Design review: a 66-residue minibinder against thioredoxin

The target is thioredoxin from Salisediminibacterium; the sequence shown may be one domain of it.

Target sequence: MDAIQTMEELQTSVNDHEAYLLLIKTENCSVCEAVEEQINQGVLDEAELPIGKVRLKDIPEVSGEFLVFTSPTLILFLEGKEQWRGSRFVSYDEIIRIMKLWRS

Starting binder sequence: GVTQDDVMEYEDIARMMAIGSAHLIAALQSGEPGAKRLARKLIQFLEIQSRRLDRWLEKIKRKLAQ

Computed backbone of the complex, before any changes:
């Protein structure tokens, strides 16, 4: 999972991959750390997509630019466009299903 | 059948739609610069959540047919 520290890096990651998943996290967020741990342990390996993380304090404008209302927020981009978003309460199965359908 | 994960997924969808709707209404009632751009982004956000809900309902329909 790539650590993204600038808006330029974020936009490059989103625009230069056919598919990209972005984890947006805040300080003092145990749910954010649990989601990151689950992803690092392979819960989304079947999705076969690059994943990056942003700490909101590193790029504060992300909240306004991507309408980030809660933490954590996961955003799936396909061809540089947002196609899905949710929090850890969302089933990882939905992301995997979207990726399988998109590739078929 | 319907699982606890299914319920939690629905609750997340509902929460995101409620938040997005409240922000959209506020933006539509605002005269501030940039309010129209924000409203367009919020409409797109709500369209994403609406598609999530449609997919969730189709999943539930399939589970009920089993």
């Amino acid at each position: 999972m790539d650590a993204i520290q600038t808006m330029e890096e974020l936009q490059t990651s989103v625009n230069d991959h056919e598919a990209y998943l972005l984890l947006i996290k805040t300080e003092n967020c145990s749910v954010c750390e649990a989601v990151e741990e689950q992803i690092n342990q392979g819960v989304l390996d079947e999705a076969e997509l690059p994943i990056g993380k942003v700490r909101l304090k590193d790029i504060p404008e992300v909240s306004g630019e991507f309408l980030v209302f809660t933490s954590p927020t996961l955003i799936l981009f396909l061809e540089g466009k947002e196609q899905w978003r949710g929090s850890r309460f969302v089933s990882y199965d939905e992301i995997i299903r979207i990726m399988k359908l998109w590739r078929s | 059948g319907v699982t606890q994960d299914d319920v939690m997924e629905y609750e997340d969808i509902a929460r995101m739609m409620a938040i997005g709707s409240a922000h959209l209404i506020a933006a539509l009632q605002s005269g501030e610069p940039g309010a129209k751009r924000l409203a367009r982004k919020l409409i797109q956000f709500l369209e994403i959540q609406s598609r999530r809900l449609d997919r969730w309902l189709e999943k539930i329909k399939r589970k009920l047919a089993q």

Every structure and every outcome described here was computed by a model, and none has been checked by experiment.

Trial 1 was built on the starting design and carried two mutations, aspartate 12 to glutamate on the binder's first helix and phenylalanine 45 to tyrosine on its second. Relative to the starting design, the pair made the predicted interaction with the target much stronger, and it became the current lead. Asp12 had made a hydrogen bond to the target's Ser87. Glu12 was modelled with its side chain hydrogen-bonded to the backbone of the target's Ser87, Arg88 and Phe89, while also resting against Ser87 and Phe89. Tyr45 kept the neighbors of Phe45, the target's Leu67, Phe69 and Arg85. The longer acidic side chain probably reached more of the target, but the two mutations came together, so the gain cannot be divided between them.

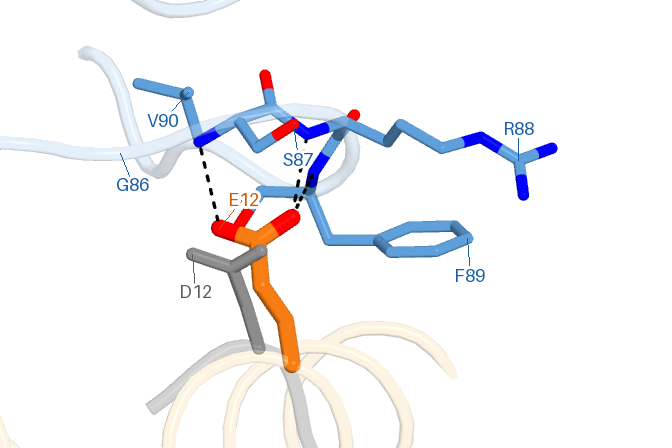
Aspartate 12 to glutamate, with the target's Gly86, Ser87, Arg88, Phe89 and Val90 in blue, the old side chain in gray and the new one in orange. Only one of the repeated predictions is pictured each time, with dashes for its possible hydrogen bonds; the text goes by what most predictions agree on, which may be fewer bonds.

Trial 2 changed arginine 15 to glutamate, one helical turn or so beyond Glu12. For binding to the target, this mutation was predicted to be beneficial, and it was carried forward into the current lead. Arg15 had made only slight contact with the target's Phe89. Glu15 formed a salt bridge with the target's Arg88. The likely reason is charge: an acidic residue suits a basic neighbor, where arginine did not.

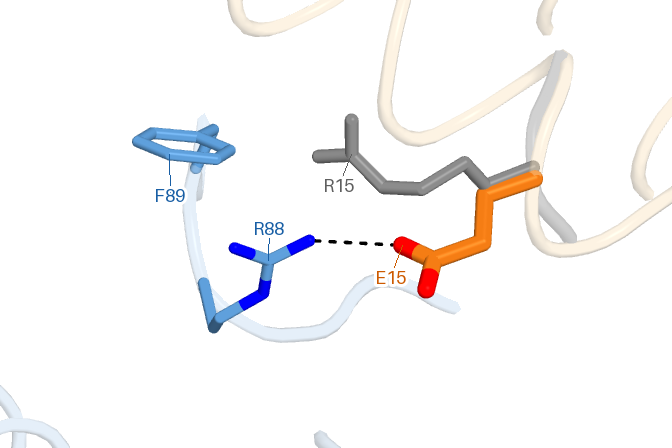
Arginine 15 to glutamate, beside the target's Arg88 and Phe89.

Trial 3 combined glutamate 12 to arginine with tyrosine 45 to tryptophan. With both in place, the binder was predicted to underperform the current lead by a wide margin, and neither was kept. Glu12 had been holding the backbone of the target's Ser87, Arg88 and Phe89, and Tyr45 had been lying against Leu67, Phe69 and Arg85. The model settled on no trustworthy placement for the variant, so its new contacts cannot be read. A positive residue at 12 may be repelled by the target's nearby Arg88, but this pair does not show which mutation did the damage.

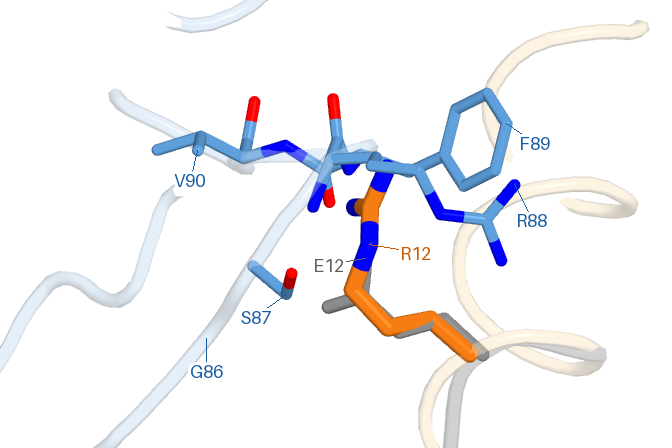
Glutamate 12 to arginine, laid onto the earlier design's pose, with the target's Gly86, Ser87, Arg88, Phe89 and Val90.

Trial 4 paired methionine 16 to isoleucine on the first helix with isoleucine 48 to tryptophan on the second. In our computational screen, the pair was predicted to weaken binding greatly, and the lead stood. Met16 had touched the target's Arg85, and Ile48 had sat against Glu82, Gln83 and Trp84. No reliable pose emerged for the variant. Tryptophan is much larger than isoleucine and may not have fitted at 48, though the share of each mutation is unknown.

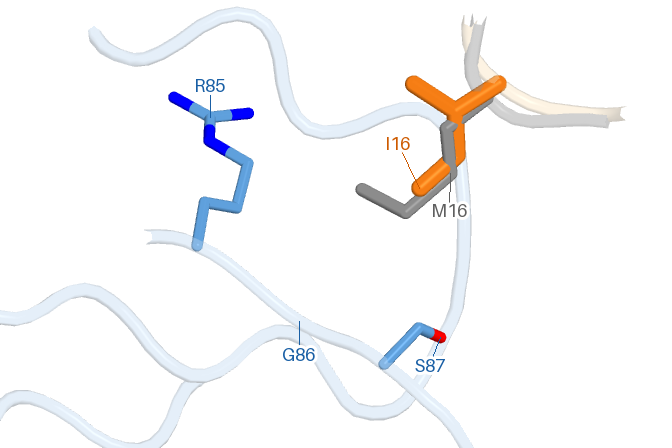
Methionine 16 to isoleucine, laid onto the earlier design's pose, with the target's Arg85, Gly86 and Ser87.

Trial 5 changed arginine 55 to lysine, toward the end of the second helix. Binding-wise, the variant was predicted to be impaired, and arginine stayed. Arg55 had formed a salt bridge with the target's Glu94 and lain along it. Lys55 lost both contacts and ended up near the target's Arg97, a residue of the same charge. Binder residue Arg52 gained contact with the target's Trp84, which evidently did not compensate. Since lysine is also positive, charge alone seems not to be enough here; arginine's larger head group may hold Glu94 better.

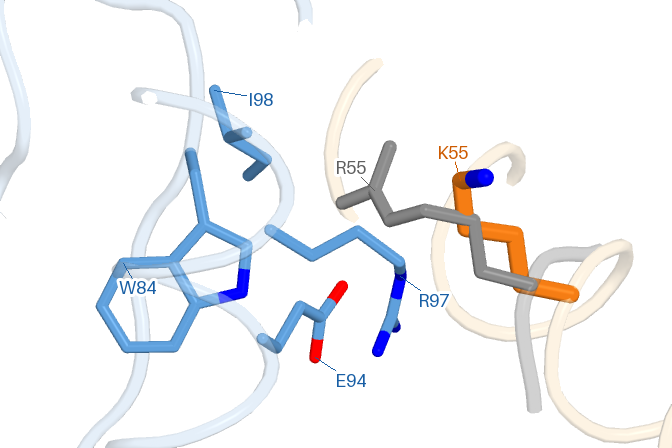
Arginine 55 to lysine, near the target's Trp84, Glu94, Arg97 and Ile98.

Trial 6 changed methionine 8 to tyrosine, near the start of the first helix. Relative to the current lead, this mutation made the predicted interaction neither stronger nor weaker, and the lead was left as it was. Met8 and Tyr8 both rested against the target's Phe89. Elsewhere, Arg55 of the binder lost some of its contact with Glu94. Both side chains can offer a nonpolar surface to an aromatic ring, which may be why the exchange cost nothing.

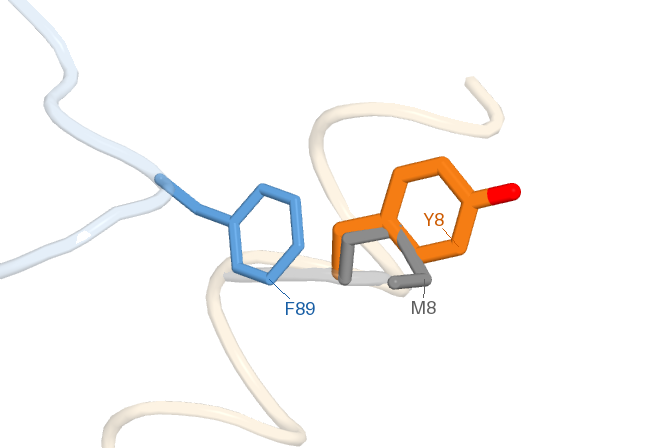
Methionine 8 to tyrosine, against the target's Phe89.

Trial 7 joined isoleucine 19 to phenylalanine on the first helix with lysine 41 to glutamate on the second. For binding to the target, the pair was predicted to be very harmful, and it was dropped. Ile19 had been in contact with the target's Phe69, and the side chain of Lys41 had hydrogen-bonded to the backbone of Glu65. The variant gave no dependable pose. Glutamate at 41 would place a negative charge near the target's negative Glu65, a plausible source of trouble, but phenylalanine 19 cannot be cleared or blamed from this result.

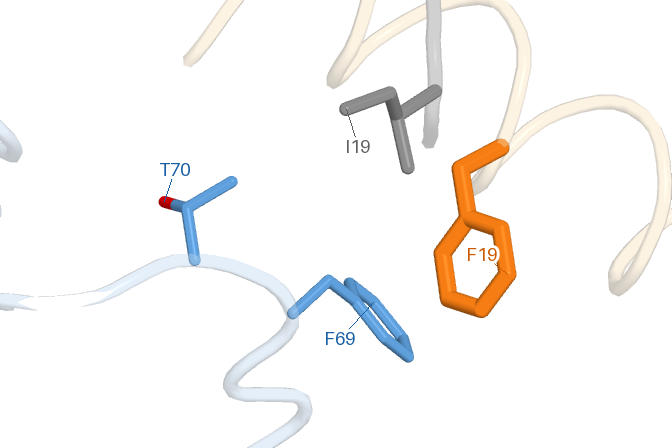
Isoleucine 19 to phenylalanine, with the target's Phe69 and Thr70.

Trial 8 changed isoleucine 19 to tryptophan, alone. With this mutation in place, the binder was predicted to underperform the current lead, so isoleucine remained. Trp19 kept the contact with the target's Phe69 and added one with Leu67. Around it, however, binder residues His23 and Leu42 both lost contact with Phe69, and Arg55 lost some of its contact with Glu94; Lys41 gained contact with Glu65. The bulk of tryptophan probably displaced its neighbors from a surface they had been sharing.

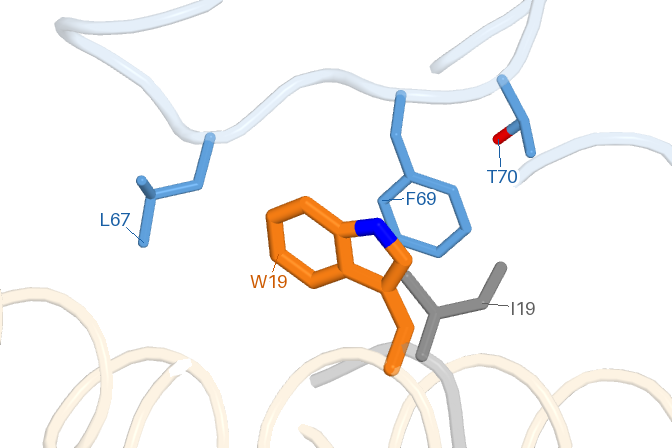
Isoleucine 19 to tryptophan, with the target's Leu67, Phe69 and Thr70.

Trial 9 combined methionine 8 to alanine with tyrosine 45 to asparagine. In our computational screen, the pair was predicted to weaken binding greatly, and the lead was unchanged. Met8 had covered the target's Phe89, and Tyr45 had covered Leu67, Phe69 and Arg85. No confident structure was available for the variant. Both replacements are smaller and offer less nonpolar surface, which may explain the loss, but the result does not separate them.

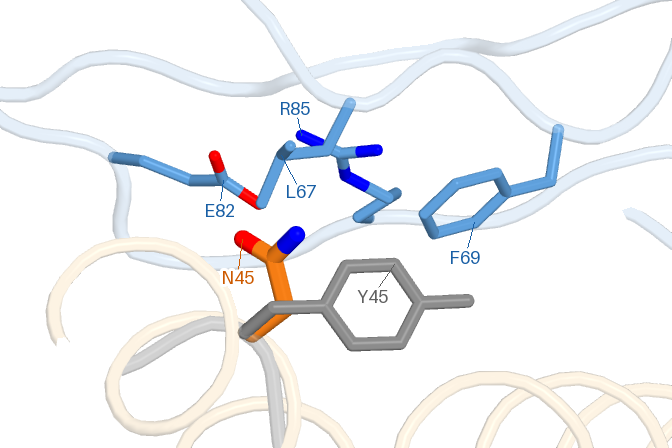
Tyrosine 45 to asparagine, laid onto the earlier design's pose, with the target's Leu67, Phe69, Glu82 and Arg85.

Trial 10 changed glutamate 9 to lysine on the first helix. Binding-wise, the variant was predicted to be unchanged, and it was not carried forward. Glu9 had sat near the target's Glu94, two negative charges close together; Lys9 instead lay against Glu94. Meanwhile Glu12 of the binder lost its hydrogen bonds to the backbone of Arg88 and Phe89 and came near Glu94 itself, although it gained contact with Gly86, and Met16 gained contact with Ser87. The relief at position 9 may have been offset by the poorer placement of Glu12.

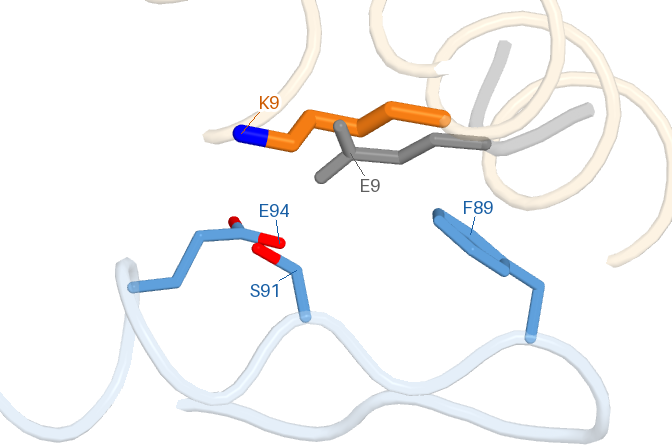
Glutamate 9 to lysine, near the target's Phe89, Ser91 and Glu94.

Trial 11 returned to position 55, with arginine 55 to glutamine. Relative to the current lead, this mutation made the predicted interaction weaker, and arginine was kept again. The salt bridge with the target's Glu94 disappeared, and Gln55 made only marginal contact with Glu94 and Arg97. Glutamine is uncharged, so it cannot replace that salt bridge.

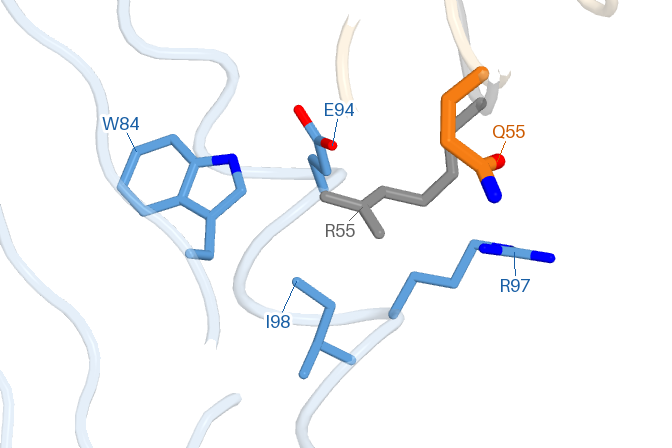
Arginine 55 to glutamine, near the target's Trp84, Glu94, Arg97 and Ile98.

Trial 12 changed glutamate 12 to lysine, by itself. For binding to the target, this mutation was predicted to be very harmful, and Glu12 stayed. In the lead, Glu12 hydrogen-bonded to the backbone of the target's Ser87, Arg88 and Phe89; the variant had no pose firm enough to show what replaced those contacts. As with arginine in trial 3, a positive charge close to the target's Arg88 is a likely problem, and here no second mutation clouds the result.

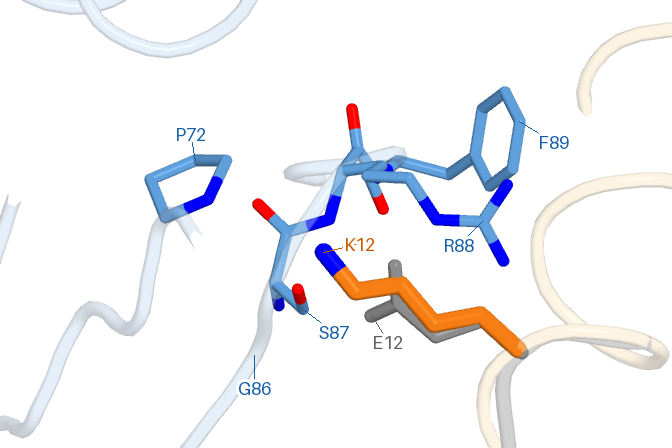
Glutamate 12 to lysine, laid onto the earlier design's pose, with the target's Pro72, Gly86, Ser87, Arg88 and Phe89.

Trial 13 changed glutamine 49 to tyrosine, in the middle of the second helix. With this mutation in place, the binder was predicted to outperform the current lead, and it became the new one. Gln49 had hydrogen-bonded to the backbone of the target's Arg85; Tyr49 lay against Arg85 instead. Binder residue Arg52 gained contact with Trp84, and Met16 moved from Arg85 to Thr70 and Ser87. Glu12 kept its bond to the backbone of Ser87 but lost those to Arg88 and Phe89. The broad aromatic ring probably covers Arg85 better than glutamine did, enough to outweigh the lost hydrogen bonds.

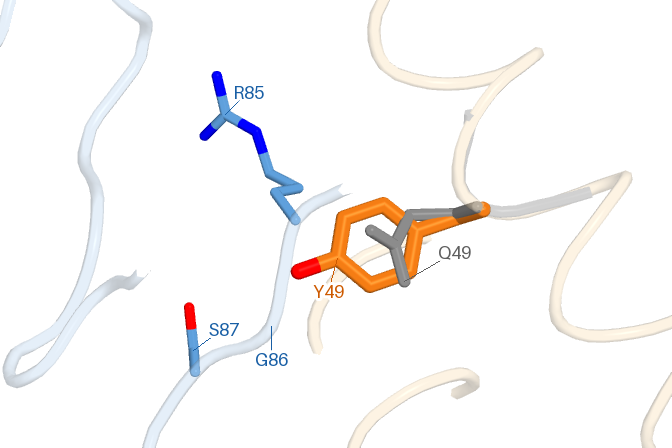
Glutamine 49 to tyrosine, with the target's Arg85, Gly86 and Ser87.

Trial 14 changed tyrosine 45 to glutamate, alone. In our computational screen, this mutation was predicted to weaken binding greatly, and tyrosine was retained. Tyr45 had touched the target's Leu67, Phe69 and Arg85, and the variant produced no reliable pose. A negative charge might have suited Arg85, but it is poorly matched to nonpolar Leu67 and Phe69, which probably mattered more.

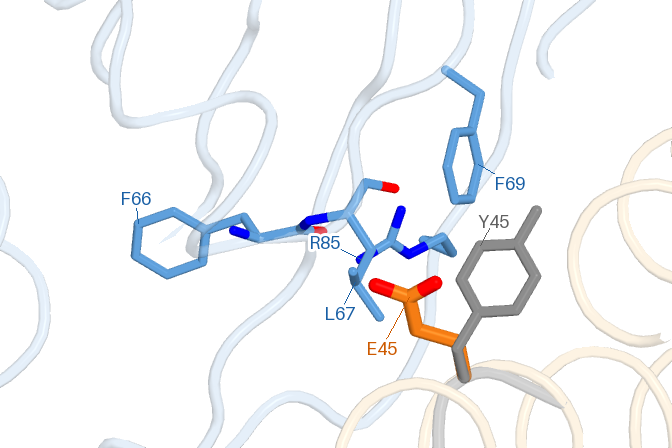
Tyrosine 45 to glutamate, laid onto the earlier design's pose, with the target's Phe66, Leu67, Phe69 and Arg85.

Trial 15 changed methionine 16 to glutamine. Binding-wise, the variant was predicted to be unchanged, and methionine stayed in the lead. Met16 had rested against the target's Thr70 and Ser87. Gln16 kept the contact with Ser87 and made a hydrogen bond to Thr70. Both target residues are small and polar, so a polar side chain may serve there as well as a nonpolar one of similar length.

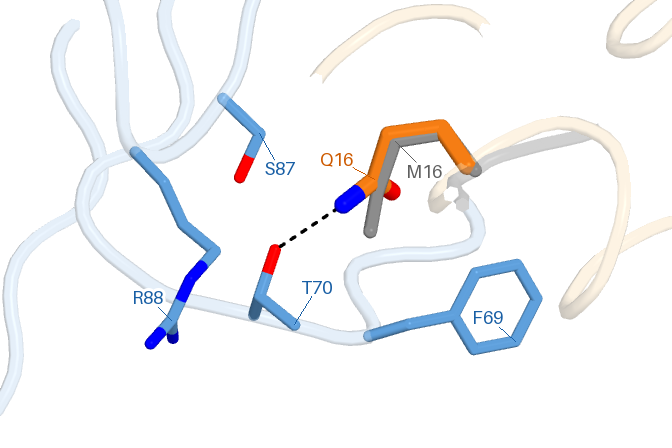
Methionine 16 to glutamine, with the target's Phe69, Thr70, Ser87 and Arg88.

Trial 16 combined isoleucine 48 to glutamate with arginine 52 to tryptophan, both on the second helix. Relative to the current lead, the pair made the predicted interaction much weaker, and it was set aside. Ile48 had lain against the target's Glu82, Gln83 and Trp84, while Arg52 had covered Trp84 and hydrogen-bonded to the backbone of Arg85. The variant's pose could not be trusted. Glutamate at 48 would bring a negative charge near Glu82, a likely penalty, but the loss belongs to the pair.

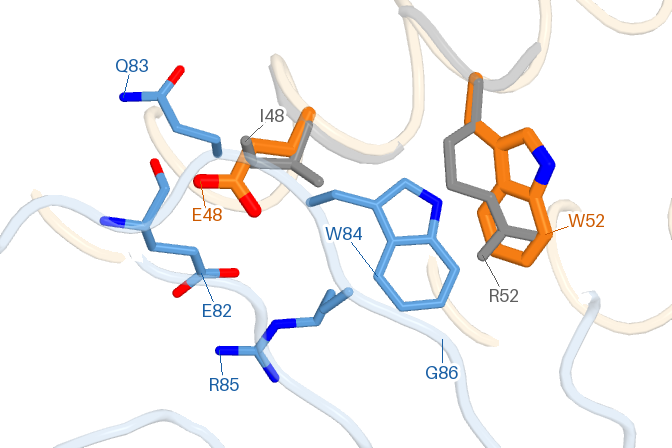
Isoleucine 48 to glutamate and arginine 52 to tryptophan, laid onto the earlier design's pose, with the target's Glu82, Gln83, Trp84, Arg85 and Gly86.

Trial 17 changed histidine 23 to tyrosine, near the end of the first helix's contact surface. For binding to the target, this mutation was predicted to be inconsequential, and histidine stayed. Both side chains lay against the target's Phe69. Each is aromatic, which may be all this contact requires.

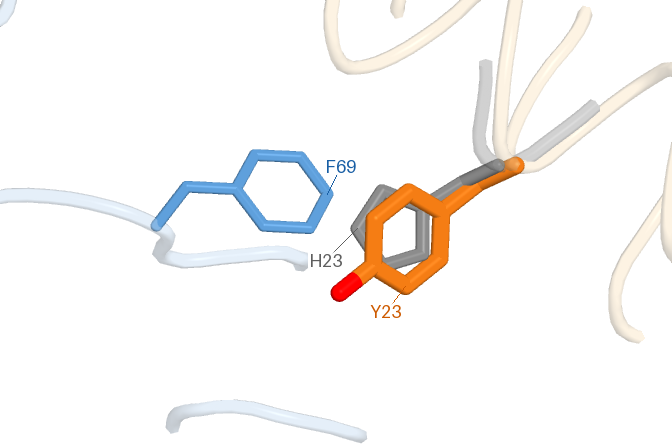
Histidine 23 to tyrosine, against the target's Phe69.

Trial 18 changed isoleucine 19 to methionine. With this mutation in place, the binder was predicted to match the current lead, which was therefore left alone. Met19 kept the contact with the target's Phe69. The two side chains are both nonpolar and of moderate size, unlike the tryptophan of trial 8.

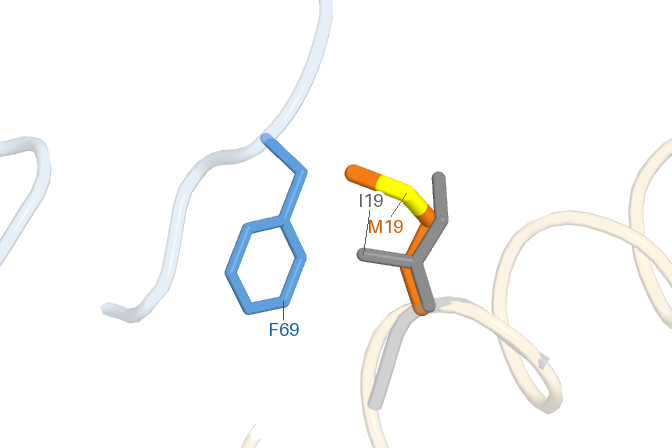
Isoleucine 19 to methionine, against the target's Phe69.

The best design overall was the lead set in trial 13. It differs from the start by Glu12, Glu15, Tyr45 and Tyr49, and it was predicted to bind far better.

Final binder sequence: GVTQDDVMEYEEIAEMMAIGSAHLIAALQSGEPGAKRLARKLIQYLEIYSRRLDRWLEKIKRKLAQ

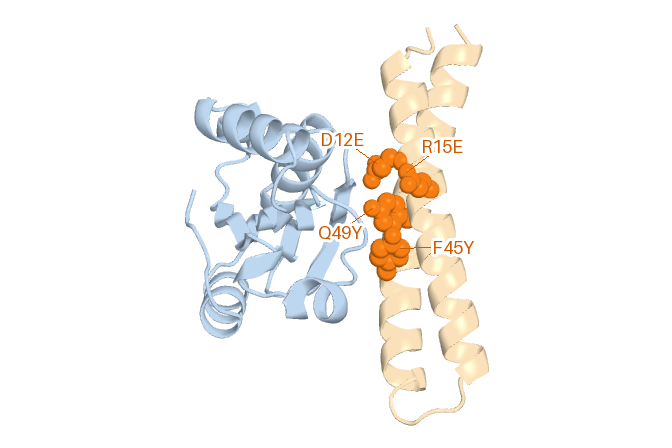
The whole final complex, with the target in pale blue, the binder in pale orange and the side chains that differ from the start as orange spheres.

What the predictions favor is a binder that matches three kinds of surface on this target. The first is nonpolar, formed by Leu67 and Phe69, with Phe89 further along. Tyrosine at 45 suits it, and glutamate there was predicted to be very costly; tryptophan and asparagine at 45 appeared only in losing pairs, so their own effects remain open. Position 19 favors a nonpolar side chain of moderate size, isoleucine or methionine, over tryptophan. Histidine and tyrosine served equally at 23, as did methionine and tyrosine at 8.

The second surface is the stretch from Trp84 to Arg88. Here the predictions favor glutamate at 12, and they argue strongly against lysine. Arginine at 12 failed only alongside another mutation, but it points the same way. Glutamate at 15, paired with the target's Arg88, was favored over arginine, and tyrosine at 49, covering Arg85, over glutamine. Position 16 tolerated methionine or glutamine. Ile48 and Arg52 make contacts worth keeping, although their replacements were tested only in pairs.

The third is charged. Arginine at 55, facing the target's Glu94, was favored over both lysine and glutamine, so a positive charge alone is not sufficient. At 9, glutamate and lysine came out alike. Near the target's Glu65, Arg37 and Lys41 form salt bridges in the final model; Arg37 was never varied, and Lys41 only in a pair that fared badly. The safest course is to keep both, to avoid placing like charges together, and to test the unresolved pairs one mutation at a time.